Sequence variants of a minibinder against a bacterial YdhG-like protein

A loop tyrosine, lying against side chains from two binder helices, is the landmark of this site on a bacterial YdhG-like domain-containing protein. The structures here are computer models, and every effect on binding is predicted from them rather than measured.

Target sequence: MNADVTAYIDAIDRPWQAEICQHLRQVIYQVVPDIEERMQYGKPHYKKKGKYVCLFNAAKSWVGFTIFNAQTLQAPDGFFEPGGSPDRQTIKILAGQTVDYKLVATLLQEAARTL

Starting minibinder, 86 residues: SIIEKLDIAQEMLKIYLEINDDKKLHKYAKIFVENAEKLFKKDPKEVKKFLDMKDVLGNYADFSEDEKSGKKYAKIFYEILQKLKQ

Predicted structure:
């Protein structure tokens, strides 16, 4: 696991954001064990074979999770933020919101399957 | 030159994304996209050198407090890249 991403998560002030980011990181590695993990633009980014798979971000008051290669993903209405491009869809996670990590894993597996 | 402006804007955008400087992000996103449009008209295959900027502008669009400008510029560049595939 990338030490800079570990440091990023360890530096998150709000425990609920750190917990979600750590869980997302675990799901990413479970779905794509050979994932390339690195810090880019102040956020953990993930690639497979040089192609973007996902990123997460502990924003000011929310956690963002972006899935790339998202053209064919089927998610419940309202799961992704509106206005994303077909190949880039973001989940906005607010304080107190329950995260469906099984759905996240399913979507990641589908996005990564065709890479 | 067009390429020089794109190179500078690319590097500045990456820097200002790390510190969330919305004013500088807006400035350099505008410069980048305007010159990407010029490059696409002049020598469209050279735009492929800047493919990674789709994520840079996407980050601006997704996480900046200036959501409207970020989405605008990210959309313009995304559409340029789609035209390259045609």
């Amino acid at each position: 696991m990338n030490a800079d991403v570990t440091a990023y998560i360890d530096a998150i002030d709000r425990p609920w954001q750190a917990e979600i980011c750590q869980h997302l990181r675990q799901v990413i590695y479970q779905v794509v064990p050979d994932i390339e993990e690195r810090m880019q633009y102040g956020k953990p980014h993930y690639k497979k074979k040089g192609k973007y798979v996902c990123l997460f971000n502990a924003a000011k008051s929310w956690v963002g999770f972006t899935i790339f290669n998202a053209q064919t993903l089927q998610a419940p209405d309202g799961f992704f933020e509106p206005g994303g491009s077909p190949d880039r869809q973001t989940i906005k996670i607010l304080a107190g919101q329950t995260v469906d990590y099984k759905l996240v894993a399913t979507l990641l597996q589908e996005a990564a399957r065709t890479l | 030159s067009i390429i020089e402006k794109l190179d500078i804007a690319q590097e500045m955008l990456k820097i200002y994304l790390e510190i969330n400087d919305d004013k500088k992000l807006h400035k350099y996103a505008k410069i980048f996209v305007e010159n990407a449009e010029k490059l696409f008209k002049k020598d469209p295959k050279e735009v492929k050198k800047f493919l990674d900027m789709k994520d840079v502008l996407g980050n601006y669009a997704d996480f900046s407090e200036d959501e409207k400008s970020g989405k605008k510029y990210a959309k313009i560049f995304y559409e340029i890249l789609q035209k390259l595939k045609q």

That tyrosine is target Y41, and it meets binder K14, L17 and E18 from helix 1 and V56 from helix 3. Along helix 3, binder D52 hydrogen-bonds to target Y41 and Y52, K54 pairs with target D87, and D55 reaches target H45, Y52, F68 and R88. Further on, binder N59 engages target K43, D62 holds target R88 and T90, and F63 lies across the target's strands. Binder Y78, in helix 4, rests on the target loop from S85 to D87. Each variant is compared with the parent sequence, meaning the best design so far.

Variant 1. D52V+N59Q, both in helix 3, is predicted to leave binding about the same. Valine gives up the hydrogen bonds to target Y41 and Y52, while the longer glutamine keeps the bond to target K43 and reaches H45 and L55. Binder D55 meanwhile loses its hold on target H45 and Y52. Gains and losses may cancel, and neither mutation is kept.

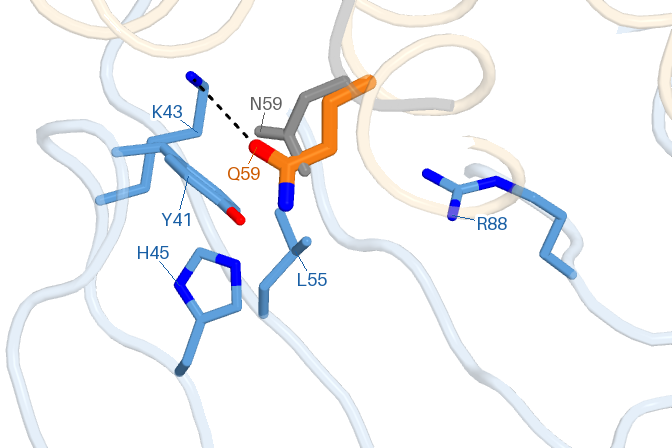
Binder mutation N59Q, with the old side chain in gray, the new one in orange, and target Y41, K43, H45, L55 and R88 in blue. Here and below, any dashes link polar atoms that lie close in one sampled model; the text goes by what most predictions agree on, which may be fewer bonds.

Variant 2. V56I makes little difference to predicted binding. Either branched side chain lies against target Y41 from helix 3, so there seems to be room for the extra carbon. Binder E18 and K71 pick up hydrogen bonds to the target backbone without evident benefit, and the parent sequence stands.

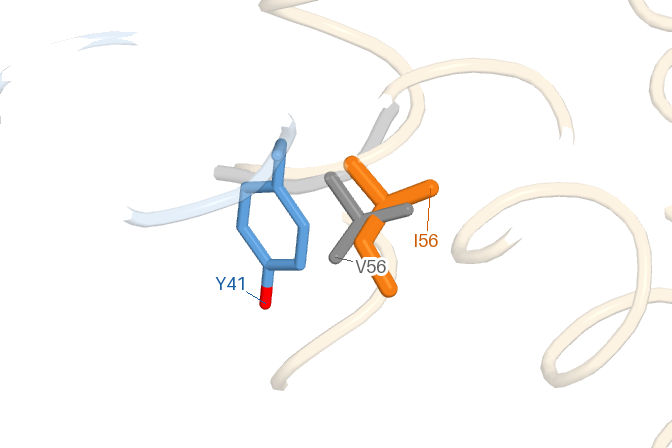
Binder mutation V56I beside target Y41.

Variant 3. Reversing a charge in helix 1 with E18K is predicted neither to strengthen nor to weaken binding. Lysine leans on target Y41 as glutamate does, suggesting that this contact does not need a negative charge. Glutamate stays.

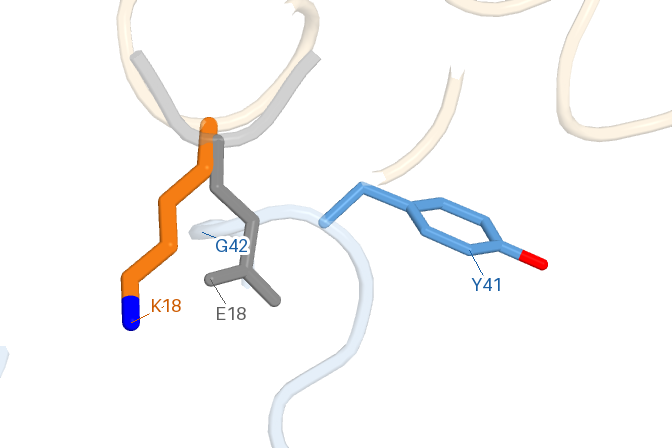
Binder mutation E18K with target Y41 and G42.

Variant 4. With N59R, predicted binding is essentially unchanged. Arginine leaves target K43 and stretches across Y41, H45, Y52, L55 and F68, hydrogen-bonding to H45. It also brings positive charge near target R88, and binder D55 loses contact with target H45 and Y52. These costs may offset the broader packing, and the mutation is dropped.

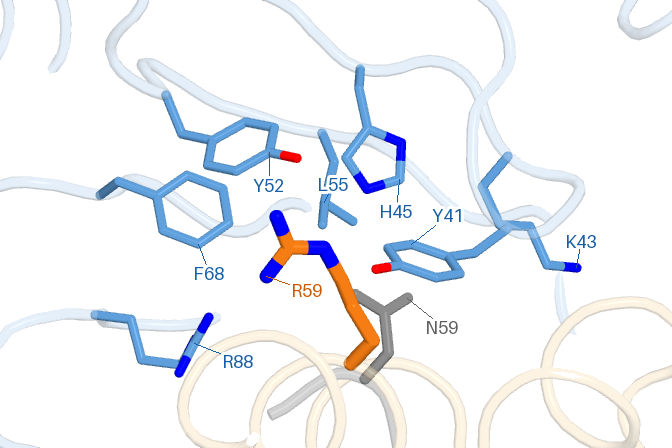
Binder mutation N59R among target Y41, K43, H45, Y52, L55, F68 and R88.

Variant 5. E18N comes out level with the parent sequence in predicted binding. The shorter, neutral amide still touches target Y41 and adds a hydrogen bond to the backbone of G42. Such a bond may do little more than replace one to water, and the asparagine is not retained.

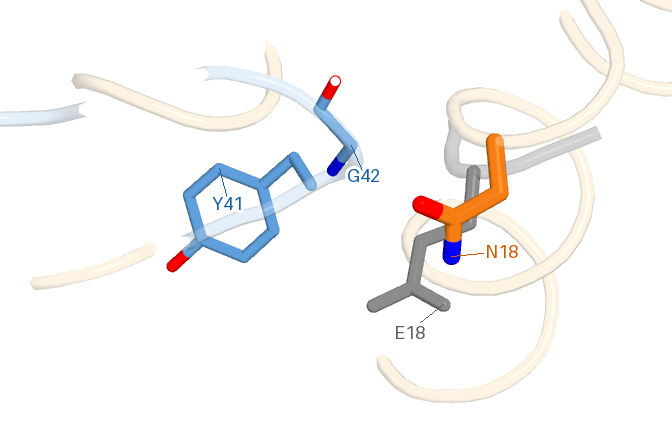
Binder mutation E18N next to target Y41 and G42.

Variant 6. K71D, in helix 4, is predicted to weaken binding and is discarded. Lysine only grazes target P82, and aspartate only grazes G83, so the local contacts explain little. The cost may arise in helix 3, where binder D55 loses its hydrogen bond to target H45, its packing against F68 and its salt bridge to R88.

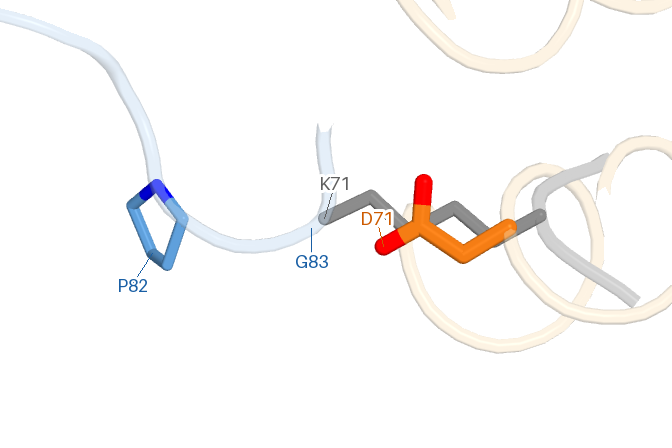
Binder mutation K71D near target P82 and G83.

Variant 7. N59L is predicted to strengthen binding. Asparagine's hydrogen bond to target K43 disappears, and leucine settles among target Y41, K43 and L55, while binder F63 extends its contact to target G64. An aromatic ring, a lysine's hydrocarbon stem and a leucine make a largely nonpolar recess, which probably suits leucine better than an amide. N59L joins the parent sequence.

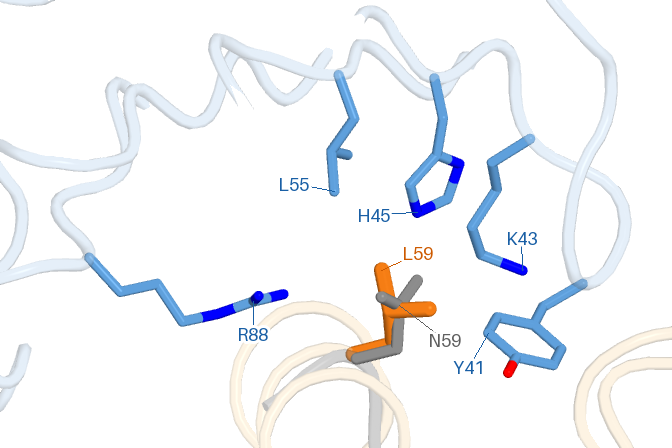
Binder mutation N59L with target Y41, K43, H45, L55 and R88.

Variant 8. Further along helix 3, D62F weakens predicted binding. The ring finds contacts with target E81, G84 and T90, but it cannot reproduce aspartate's salt bridge to R88 or hydrogen bond to T90. Those polar interactions appear to be worth more than the added surface, so aspartate remains.

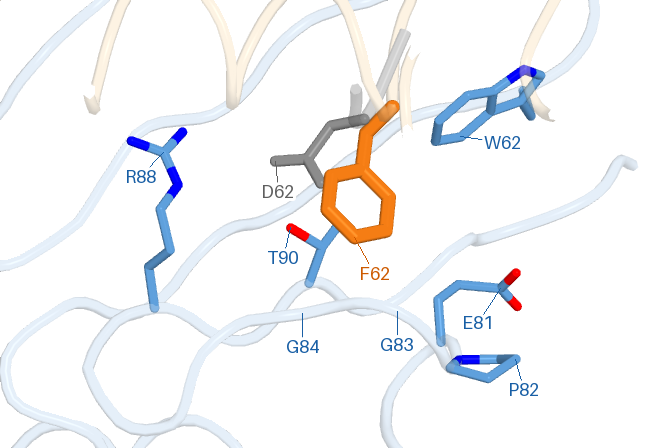
Binder mutation D62F with target residues including E81, G84, R88 and T90.

Variant 9. For L59H, the prediction is weaker binding. Histidine stays against target Y41 and hydrogen-bonds to H45 and R88, but gives up leucine's packing with target K43 and L55. Binder D55 also loses its own bond to target H45. The new polar contacts seem a poor exchange for filling the recess, and leucine is kept.

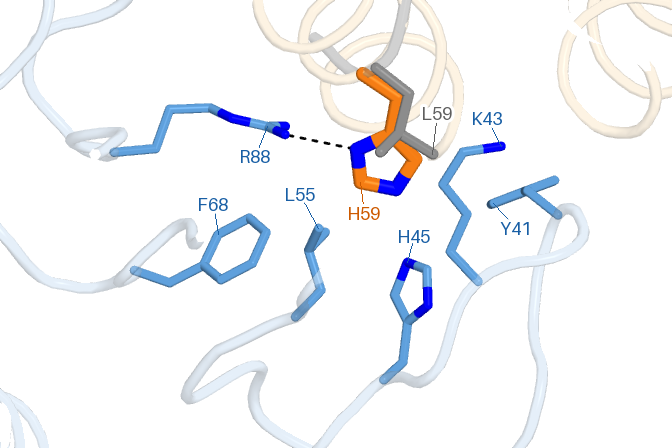
Binder mutation L59H among target Y41, K43, H45, L55, F68 and R88.

Variant 10. L17Y, in helix 1, is predicted to weaken binding greatly and is rejected. In the parent sequence, leucine sits against target Y41, with a backbone hydrogen bond to K43. The variant yields no reliable model of the complex, so its contacts cannot be read. Crowding by the larger ring is plausible, but only a guess.

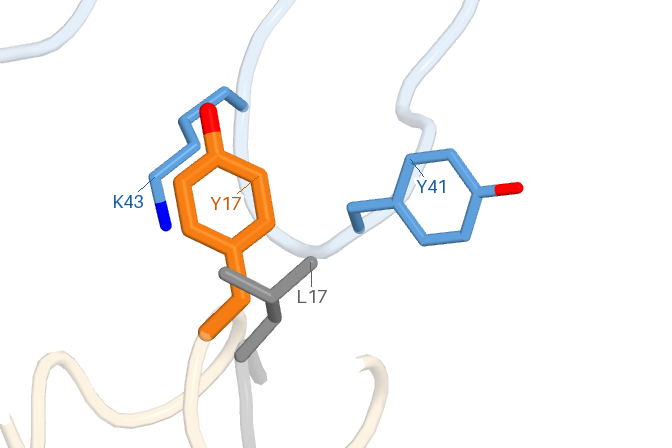
Binder mutation L17Y with target Y41 and K43.

Variant 11. The loop mutation N20D has no appreciable effect on predicted binding. Where asparagine merely brushes target K43, aspartate forms a salt bridge with it, and binder E65 pairs with target K60 as well. These ion pairs may only just repay the cost of shedding water. The parent sequence is unchanged.

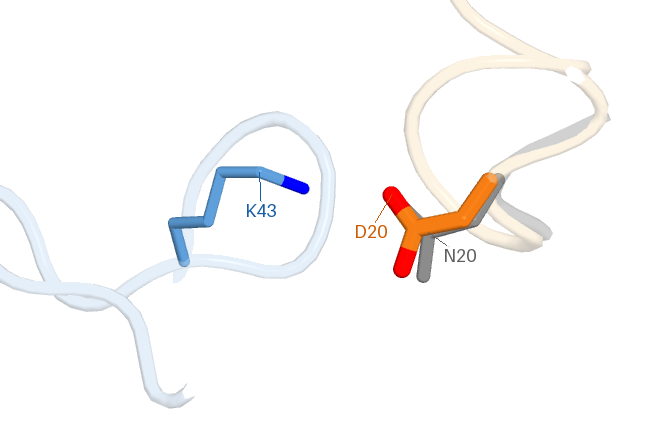
Binder mutation N20D beside target K43.

Variant 12. A large weakening of binding is predicted for E18L, which is not carried forward. Leucine contacts target Y41 as glutamate does, but binder D55 loses its links to target H45 and R88. Since lysine and asparagine are tolerated in the starting design, the position may need polarity more than any particular charge, though the contacts do not account for so large an effect.

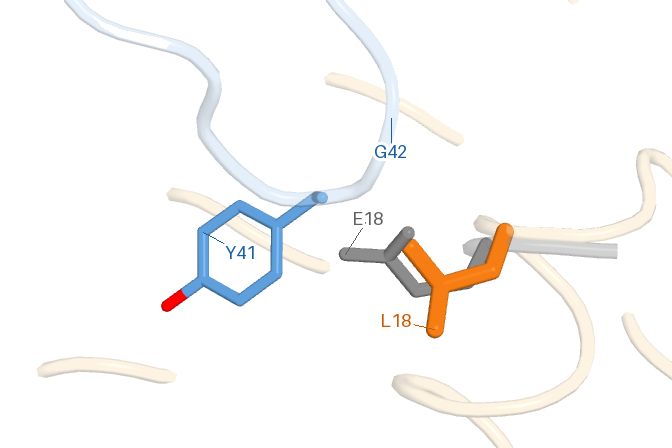
Binder mutation E18L with target Y41 and G42.

Variant 13. K71M is expected to weaken binding. In the current parent sequence, lysine donates a hydrogen bond to the backbone of target P82. Methionine cannot do this and rests on G83 instead, while binder Y78 slips off target P86. Together with K71D, this suggests that lysine helps seat helix 4 by this target loop, and it stays.

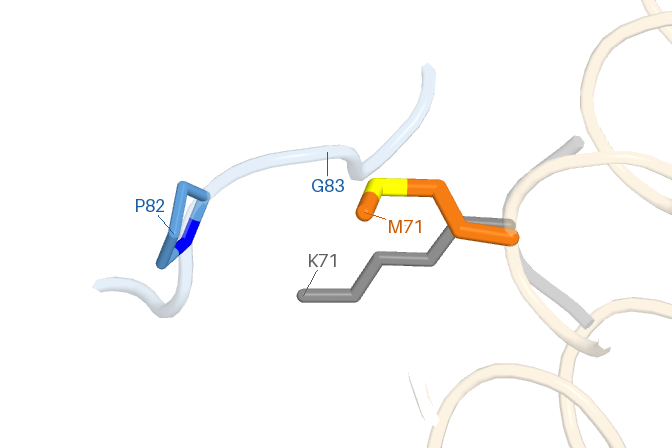
Binder mutation K71M near target P82 and G83.

Variant 14. Exchanging acid for amide with D55N strengthens predicted binding. The salt bridge to target R88 becomes a hydrogen bond, the bond to H45 survives, and asparagine adds a bond to target Y52 and packing against F68. A neutral group that both donates and accepts hydrogen bonds probably fits this partly aromatic setting better than a carboxylate. The parent sequence now carries D55N+N59L.

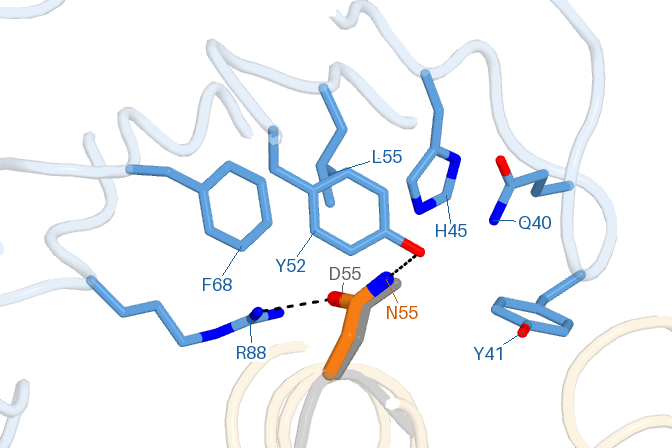
Binder mutation D55N with target residues including H45, Y52, F68 and R88.

Variant 15. L81A, in helix 4, leaves predicted binding much as it is. Neither leucine nor alanine makes a persistent contact with the target, which fits the lack of an effect. The mutation is not taken up.

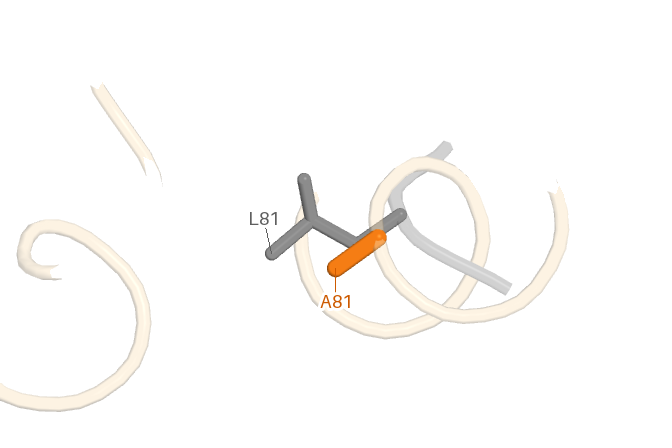
Binder mutation L81A, with no target residue near enough to be drawn.

Variant 16. N55L is predicted to weaken binding. Leucine lies against target Y41, Y52 and F68, but the amide's hydrogen bonds to target H45, Y52 and R88 are gone. Neighboring binder D52 also loses its bonds to the target tyrosines. Despite the rings around it, this position seems to need a partner for the target's polar groups, so asparagine remains.

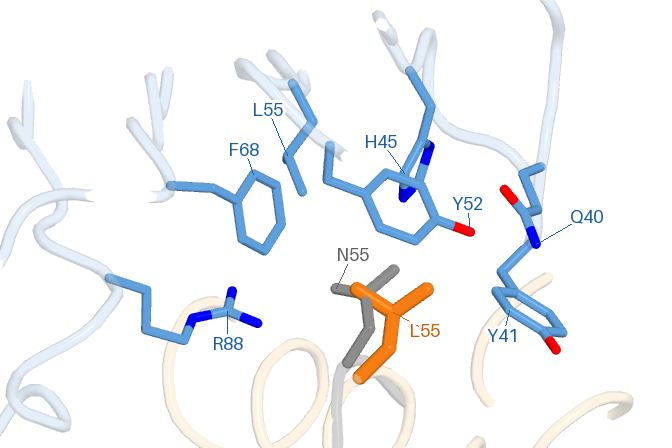
Binder mutation N55L with target residues including Y41, H45, Y52, F68 and R88.

Variant 17. Taken together, K14R+N55I weaken predicted binding, and neither is kept. Arginine touches target Y41 as lysine does. Isoleucine preserves packing with target Y52 and F68 but forfeits asparagine's hydrogen bonds, and binder E18 no longer packs against target Y41 and G42. The resemblance to N55L suggests that the lost bonds matter, although the two mutations are not separated here.

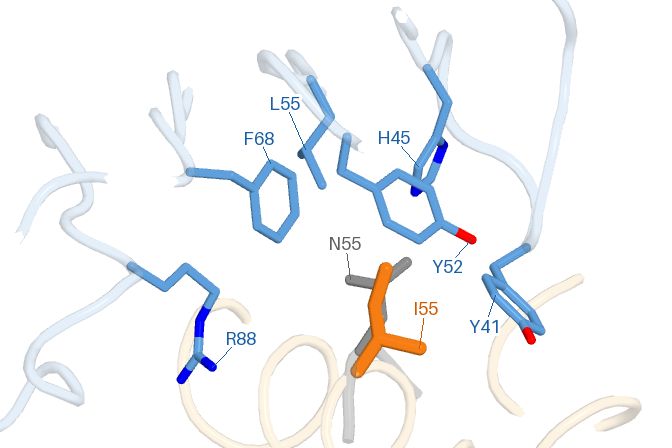
Binder mutation N55I among target Y41, H45, Y52, L55, F68 and R88.

Variant 18. Binding is predicted to weaken with L59E. Glutamate forms a salt bridge with target K43 and a hydrogen bond to H45, but loses leucine's contact with Y41, and binder N55 loses its bond to target H45. As with histidine, a polar group here seems to compete with its neighbor while filling the recess less well. Leucine stays.

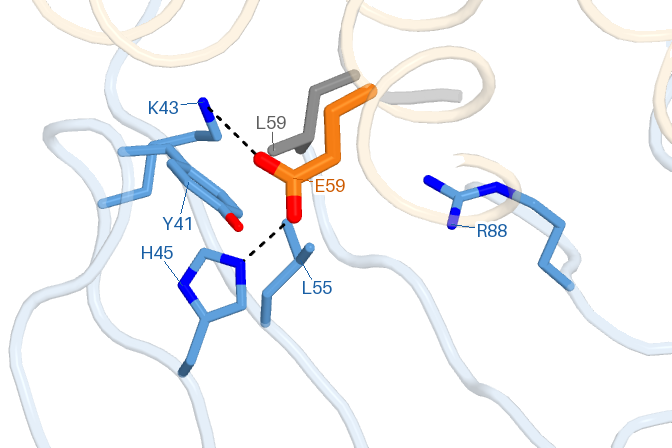
Binder mutation L59E with target Y41, K43, H45, L55 and R88.

Variant 19. K54E+V56I, both in helix 3, is predicted to strengthen binding, and the pair enters the parent sequence. The contacts do not explain why: glutamate replaces a salt bridge to target D87 with a nearby like charge, and isoleucine meets target Y41 as valine does. Isoleucine might fit more snugly now that binder L59 is present, but V56I alone is neutral in the starting design and K54E is never tested alone, so the gain belongs to the pair.

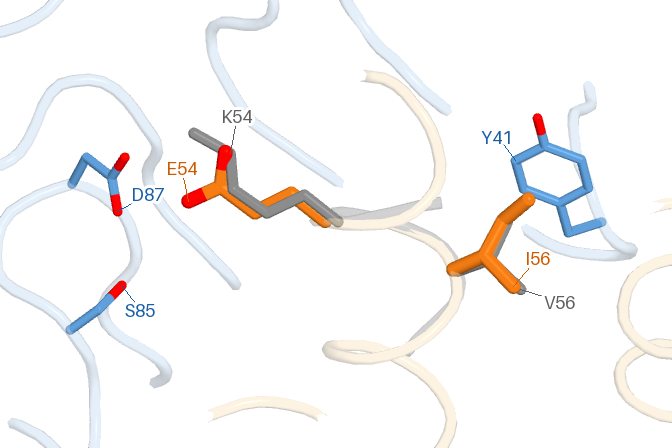
Binder mutations K54E+V56I with target Y41, S85 and D87.

The best design overall is variant 19, which carries K54E+D55N+V56I+N59L. Its interface is modelled with confidence, and it is predicted to bind far more strongly than the starting design.

Final sequence: SIIEKLDIAQEMLKIYLEINDDKKLHKYAKIFVENAEKLFKKDPKEVKKFLDMENILGLYADFSEDEKSGKKYAKIFYEILQKLKQ

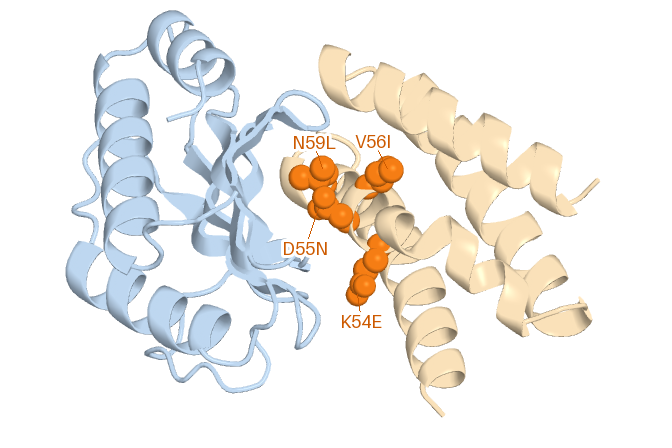
The whole final complex, with the target in pale blue, the binder in pale orange and the side chains that differ from the start as orange spheres.

Against this target, the predictions favor nonpolar packing around Y41 next to well-matched polar contacts on the strands. Binder K14, L17, E18, I56 and L59 surround the tyrosine. Binder position 59 does best with leucine against target Y41, K43 and L55, although the polar alternatives all offer hydrogen bonds. One helical turn away, binder position 55 prefers a small neutral amide that bonds to target H45, Y52 and R88, and position 62 favors aspartate facing target R88 and T90. Binder E54 and I56 are favored as a pair. Binder D52 and the aromatic F63 and Y78 complete the modelled interface, though no variant isolates their contributions.

The predictions argue against tyrosine at binder position 17 and leucine at 18 most strongly. They also disfavor aliphatic side chains at 55, histidine or glutamate in place of L59, phenylalanine at 62, and aspartate or methionine in place of K71. An extra salt bridge or hydrogen bond is no assurance of stronger predicted binding, particularly where it disturbs the contacts that binder position 55 makes with target H45 and R88.